Client: The target is a DUF3221 domain-containing protein from Halobacillus, possibly just one domain of it: MLTLCLITGCTNAGPIKSFEGYFHTVEASNTLRIDCSSAVQENDPYDTDIGYMCKVEVTENTIIETEDGKKLNVNDLAELDVEKTNTPKGVKVDLAEEQDINTSSSSREGLKASKIVISN

The starting binder is a nanobody: QVQLVESGGGLVQAGGSLRLSCAASGSISSILEMGWYRQAPGKERELVAAIIVRRGRKYYADSVKGRFTISRDNAKNTVYLQMNSLKPEDTAVYYCAAYDRRALSYYWGQGTQVTVSS

Modelled complex:
Amino acid sequence: MLTLCLITGCTNAGPIKSFEGYFHTVEASNTLRIDCSSAVQENDPYDTDIGYMCKVEVTENTIIETEDGKKLNVNDLAELDVEKTNTPKGVKVDLAEEQDINTSSSSREGLKASKIVISN
Amino acid sequence: QVQLVESGGGLVQAGGSLRLSCAASGSISSILEMGWYRQAPGKERELVAAIIVRRGRKYYADSVKGRFTISRDNAKNTVYLQMNSLKPEDTAVYYCAAYDRRALSYYWGQGTQVTVSS
């Protein structure tokens, strides 16, 4: 049996500074749950039953706004959860530091945002 | 106001299988997600698998993909975790979890021990 690949995930999965996804909901600890499947390299885009969840912490330094510049807070996001909208809201997350989202499910937790832009 | 009743844990040899069940009752209309977390000694609690109640989208820890399958019986408000090809590193207390989107918090079961021996 051939060894499949030395490079699986290692060079293509470097830390990132931003990603796009779909807003899911807010946890009580000011943590956003964001479906980040489109940004995860191992994601199979043809398997719509399986997703990847990123947990993004909102700090006092995190800017949250709409695409047209309206400032929001975490409580405003709770009103936009995935069950209250016909289509999940798109989001772009700028991370406070480069972080890995590809190595494991634990690497997708504890992400810290500098800016979050939620689509209309 | 949500009660979660787990079952199906136990001792199994490596390579074996177990099926966990979790039945939810009570004020469940605002439950967004149900699933399983686990905690091994000396480690933090980690997600194993979750399913979005209404949409059916599933999320798995990377370490269990291809081996574990989450499913839901909507009529019984019950989720199942089929655990195949079990390894010693799967040994943990497995907690059923239900995420309430109104309370913005989880309800937790009491946990069930899964022990995988060589």

How does it sit?

Consultant: Every structure and mutation effect here is inferred from computer predictions, not measured. Numbering runs sequentially along each chain, with no antibody scheme. The binder's CDR2 forms backbone hydrogen bonds with the target loop at D49 and G51. CDR1 and CDR3 meet the target strands carrying H24 to E27 and R33, and the loop around E83. Framework residues reach the target's I50, Y52 and R108.

Client: What does Y59->L do in the binder's CDR2?

Consultant: It scores below the starting design. Tyrosine hydrogen-bonds to the target's D35 and rests against G51, Y52 and M53. Leucine has neither the hydroxyl nor the flat ring, which may be why the variant finds no reliable placement.

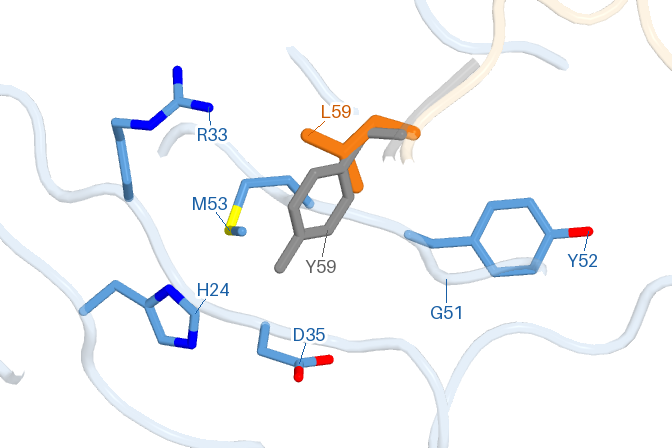
Y59->L near target D35, G51, Y52 and M53, with the old side chain gray, the new one orange and target residues blue. Each close-up shows one of several predicted models, with close polar atoms joined by dashes; the text goes by what most predictions agree on, which may be fewer bonds.

Client: And K58->Y, next door?

Consultant: Predicted affinity falls, and the binding position becomes uncertain. Lysine lies against the target's I50 while its backbone pairs with D49 and G51. A bulky ring might disturb that pairing, and it removes a positive charge near acidic D49.

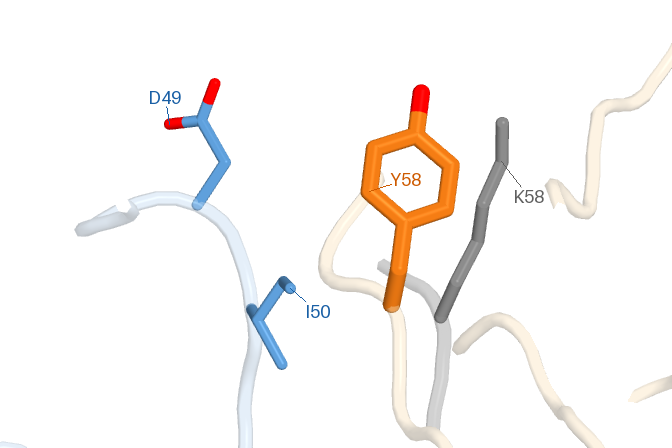
K58->Y beside target D49 and I50.

Client: What about R55->A, also in CDR2?

Consultant: The calculation disfavors it. Arginine touches the target's V82 and hydrogen-bonds to its backbone. Alanine's methyl group can offer no such bond, and no dependable complex emerges.

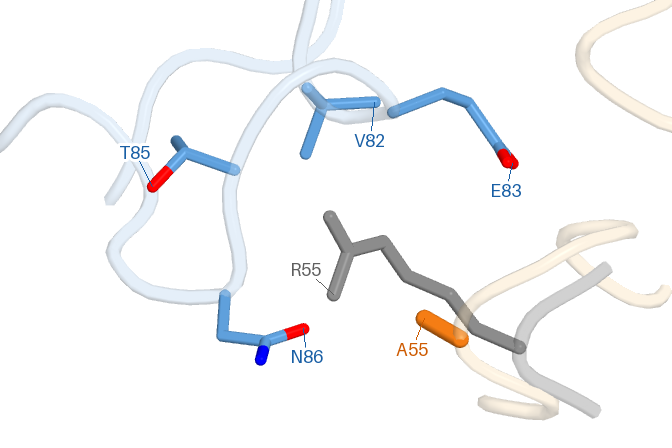
R55->A near target V82, E83, T85 and N86.

Client: How does Y59->R fare?

Consultant: It is predicted to be harmful, leaving the docking unsettled. Arginine could in principle pair with the target's D35, but neither it nor leucine replaces tyrosine. I infer that the ring's fit against target G51 to M53 matters.

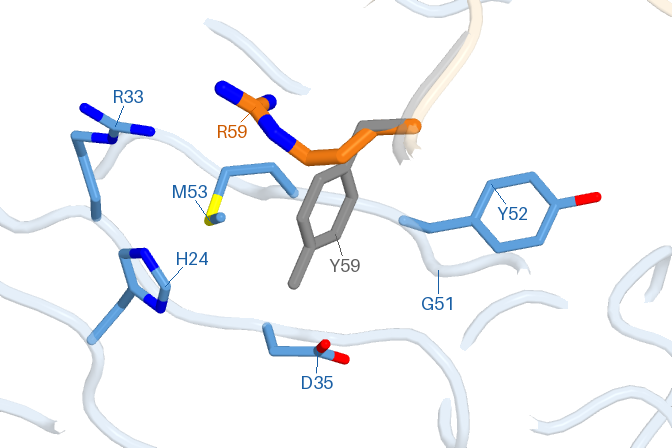
Y59->R, laid onto the earlier design's pose, near target D35, G51, Y52 and M53.

Client: In CDR3, what happens with Y99->W?

Consultant: This variant scores below the parent sequence. Tyrosine lies on the target's E27 and hydrogen-bonds to the backbone of V26. Tryptophan yields no trustworthy arrangement, perhaps because its double ring is too large.

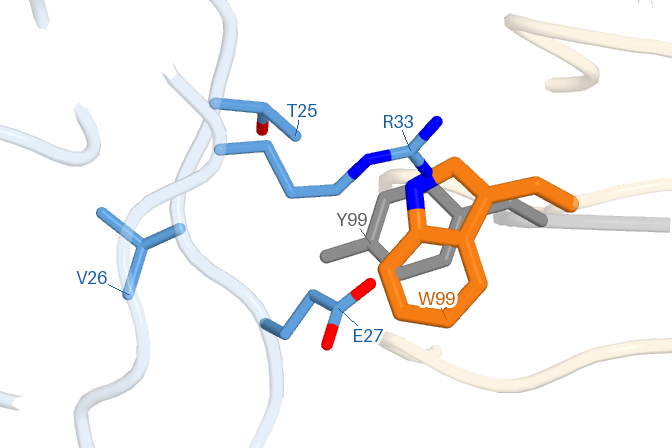
Y99->W near target T25, V26, E27 and R33.

Client: And Y99->Q?

Consultant: Predicted affinity falls here too, with no clear placement. Glutamine can form hydrogen bonds, but lacks the flat ring that tyrosine sets against the target's E27.

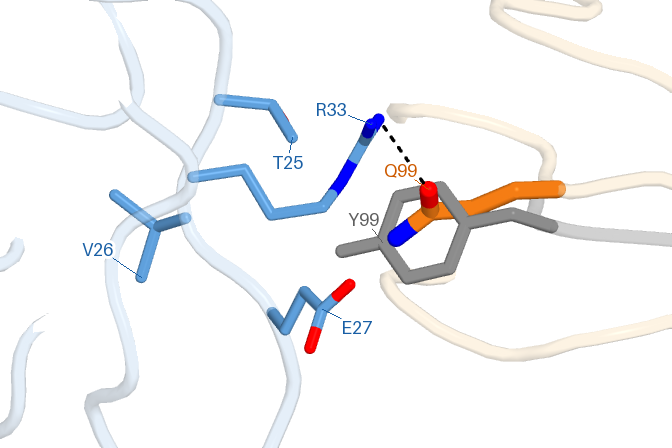
Y99->Q near target T25, V26, E27 and R33.

Client: What does E33->D do in CDR1?

Consultant: It scores far above the starting design and becomes the parent sequence. Both acids form a salt bridge with the target's R33. Elsewhere, binder Y59 now packs against target D35, while binder Y106 loses its hydrogen bond to R33. The shorter, less flexible acid may seat the binder better, though these contacts hardly explain so large a gain.

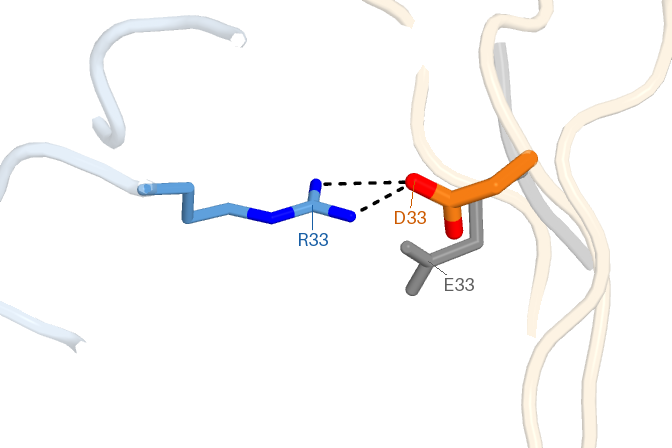
Binder E33->D beside target R33.

Client: How about Y106->W in CDR3?

Consultant: The calculation strongly disfavors it. Both residues hydrogen-bond to the target's E27, but tryptophan leans on target R33, whereas tyrosine leans on E27. It may crowd the neighboring salt bridge, although that is only a guess.

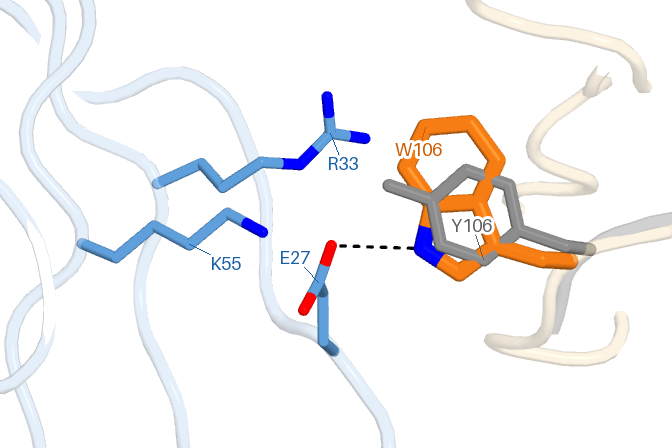
Y106->W near target E27, R33 and K55.

Client: What is the result of Y99->F?

Consultant: It is predicted to be helpful and joins D33 in the parent sequence. Phenylalanine gives up the hydrogen bond to target V26, keeps the packing on T25 and E27, and also reaches R33. Binder L104 gains contact with E27 and Y106 recovers its bond to R33, while L32 leaves T25. The site seems to want a ring of this size without needing the hydroxyl.

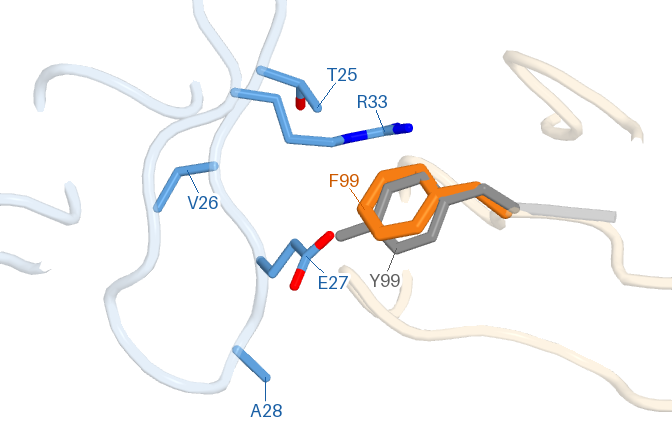
Y99->F near target T25, V26, E27, A28 and R33.

Client: And I52->V in CDR2?

Consultant: Predicted affinity rises, so V52 is carried forward too. Isoleucine touches the target's H24, whereas valine touches E83. Binder R54 gains a backbone hydrogen bond to E83 and L32 returns to T25, though F99 loses contact with R33. Trimming one carbon may let CDR2 settle closer to the target's E83 loop.

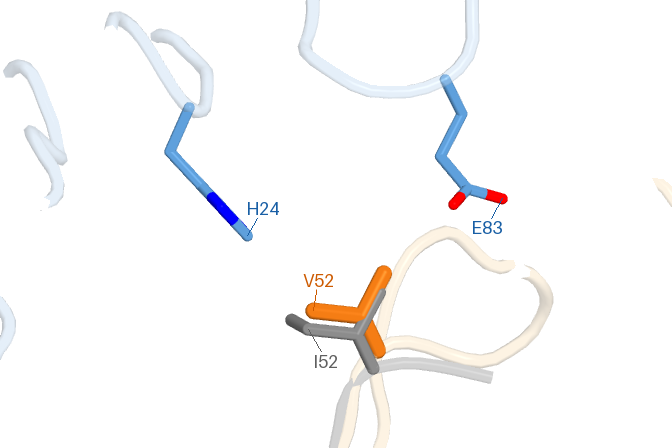
I52->V near target H24 and E83.

Client: What does R55->S do?

Consultant: It is predicted to be harmless but no better, so arginine stays. In this parent sequence, R55 rests on the target's V82 and P88, and its backbone bonds to E83. Serine makes no lasting contact, and binder L32 slips off target T25. The contacts don't explain why serine is tolerated when alanine was not, but the two mutations sit in different parent sequences.

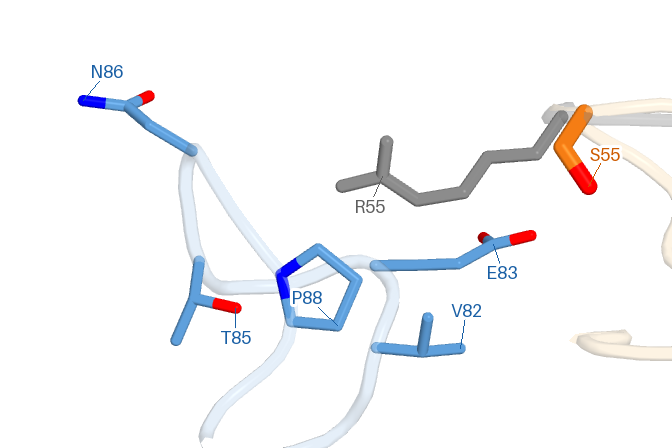
R55->S near target V82, E83, T85, N86 and P88.

Client: What about L104->F in CDR3?

Consultant: It scores far below the parent sequence. Leucine nestles against the target's V26, E27, A28 and A78, with a backbone hydrogen bond to A28. Phenylalanine leaves the complex poorly defined, suggesting that a rigid ring fits this patch badly.

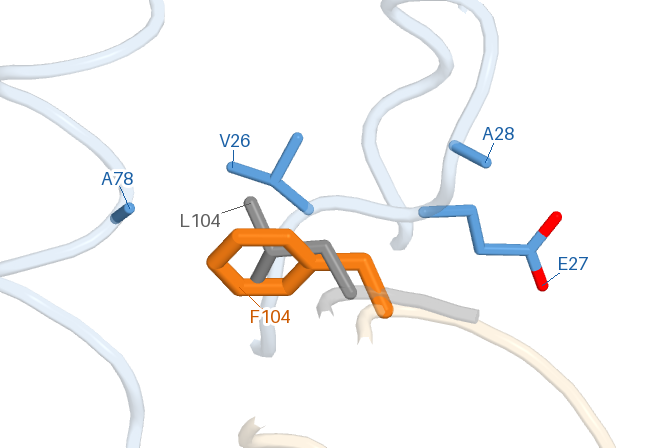
L104->F near target V26, E27, A28 and A78.

Client: And L104->Y?

Consultant: Predicted affinity falls sharply. Tyrosine keeps the other contacts at this position but misses target V26. Binder R54 trades its backbone bond to E83 for a bond to V82, R101 gains contact with E83, and D62 loses hydrogen bonds to target S105. The ring may shift the whole binder.

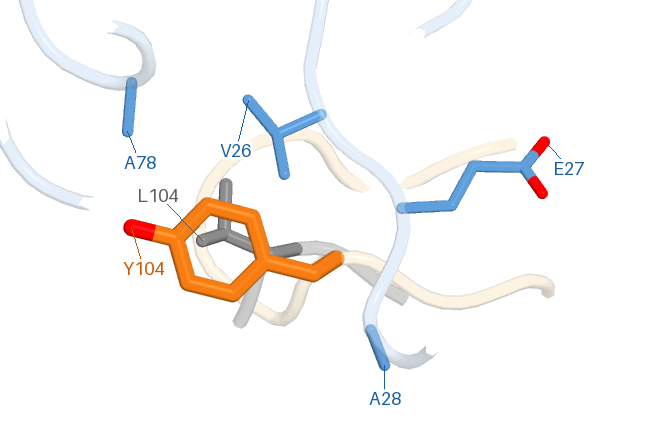
L104->Y near target V26, E27, A28 and A78.

Client: How does R57->F fare in CDR2?

Consultant: It is predicted to be very harmful, and no convincing pose remains. Arginine forms a salt bridge with the target's D35 and hydrogen-bonds to S37 and the backbone of T48. Phenylalanine supplies neither charge nor hydrogen-bond donors, which probably accounts for the loss.

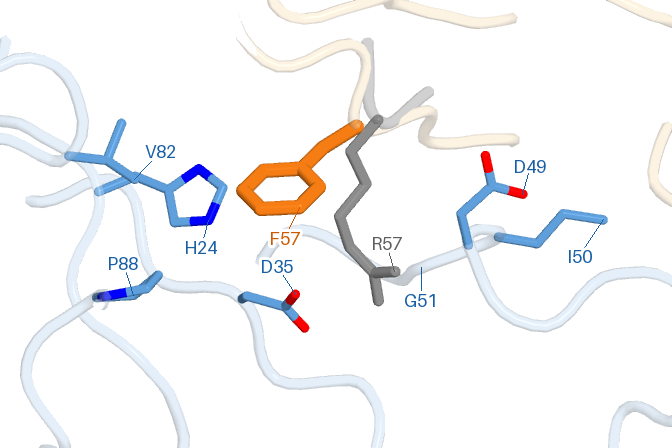
R57->F near target D35, D49, I50 and G51.

Client: What happens with L104->N?

Consultant: The calculation disfavors it by a wide margin. The backbone bond to target A28 survives, but all of leucine's packing disappears. Binder R101 moves from target D81 and K84 to E83, and R54 loses its backbone bond to E83. Together with the aromatic variants, this suggests the patch needs both leucine's shape and its nonpolar surface.

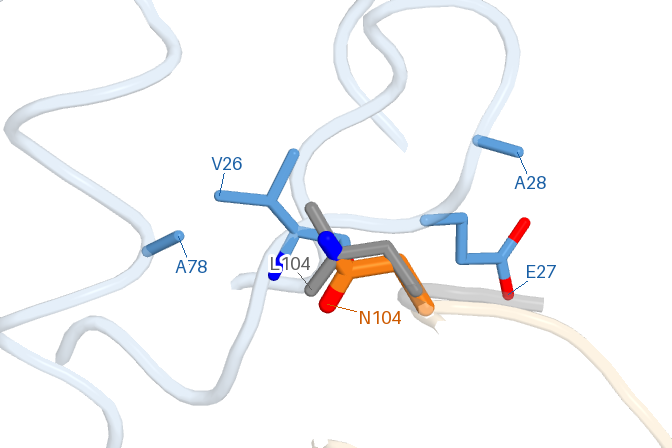
L104->N near target V26, E27, A28 and A78.

Client: And F99->I?

Consultant: Predicted affinity falls steeply, and the binder has no assured position. Isoleucine is hydrophobic, but its branched shape probably cannot lie across the target's T25 and E27 as the ring does.

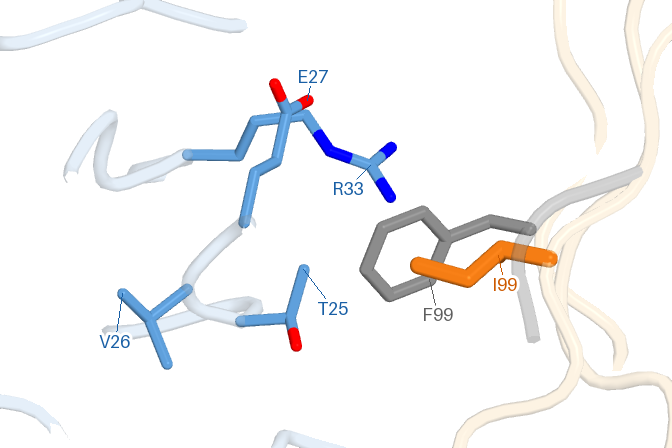
F99->I, laid onto the earlier design's pose, near target T25, V26, E27 and R33.

Client: Which design comes out best?

Consultant: The one with E33->D + I52->V + Y99->F, which scores far above the start and has a confidently predicted interface: QVQLVESGGGLVQAGGSLRLSCAASGSISSILDMGWYRQAPGKERELVAAIVVRRGRKYYADSVKGRFTISRDNAKNTVYLQMNSLKPEDTAVYYCAAFDRRALSYYWGQGTQVTVSS

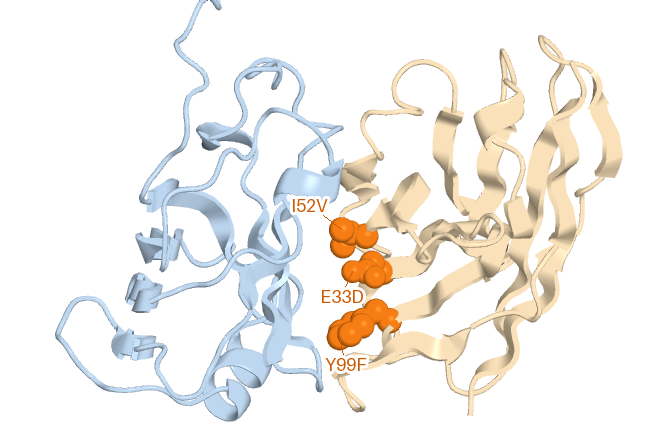
The whole final complex, with the target pale blue, the binder pale orange and side chains that differ from the start as orange spheres.

Client: So what does this target want from a binder?

Consultant: The predictions favor a short acid at binder position 33, facing the target's R33, and a compact valine at 52, beside target E83. In CDR2 they favor R57 and Y59 bonding to target D35, and K58 pairing with the D49 to G51 loop. In CDR3 they favor phenylalanine at 99 over target T25 and E27, leucine at 104 against V26, A28 and A78, and tyrosine at 106 bonding to E27 and R33. Binder position 55 looks less demanding, accepting serine in the improved design, though alanine is disfavored in the starting one.

The calculations argue against rings at binder positions 57, 58 and 104, tryptophan at 99 or 106, asparagine at 104, and giving up the ring at 59 or 99. Each predicted gain comes from slightly trimming a side chain while keeping its basic chemistry.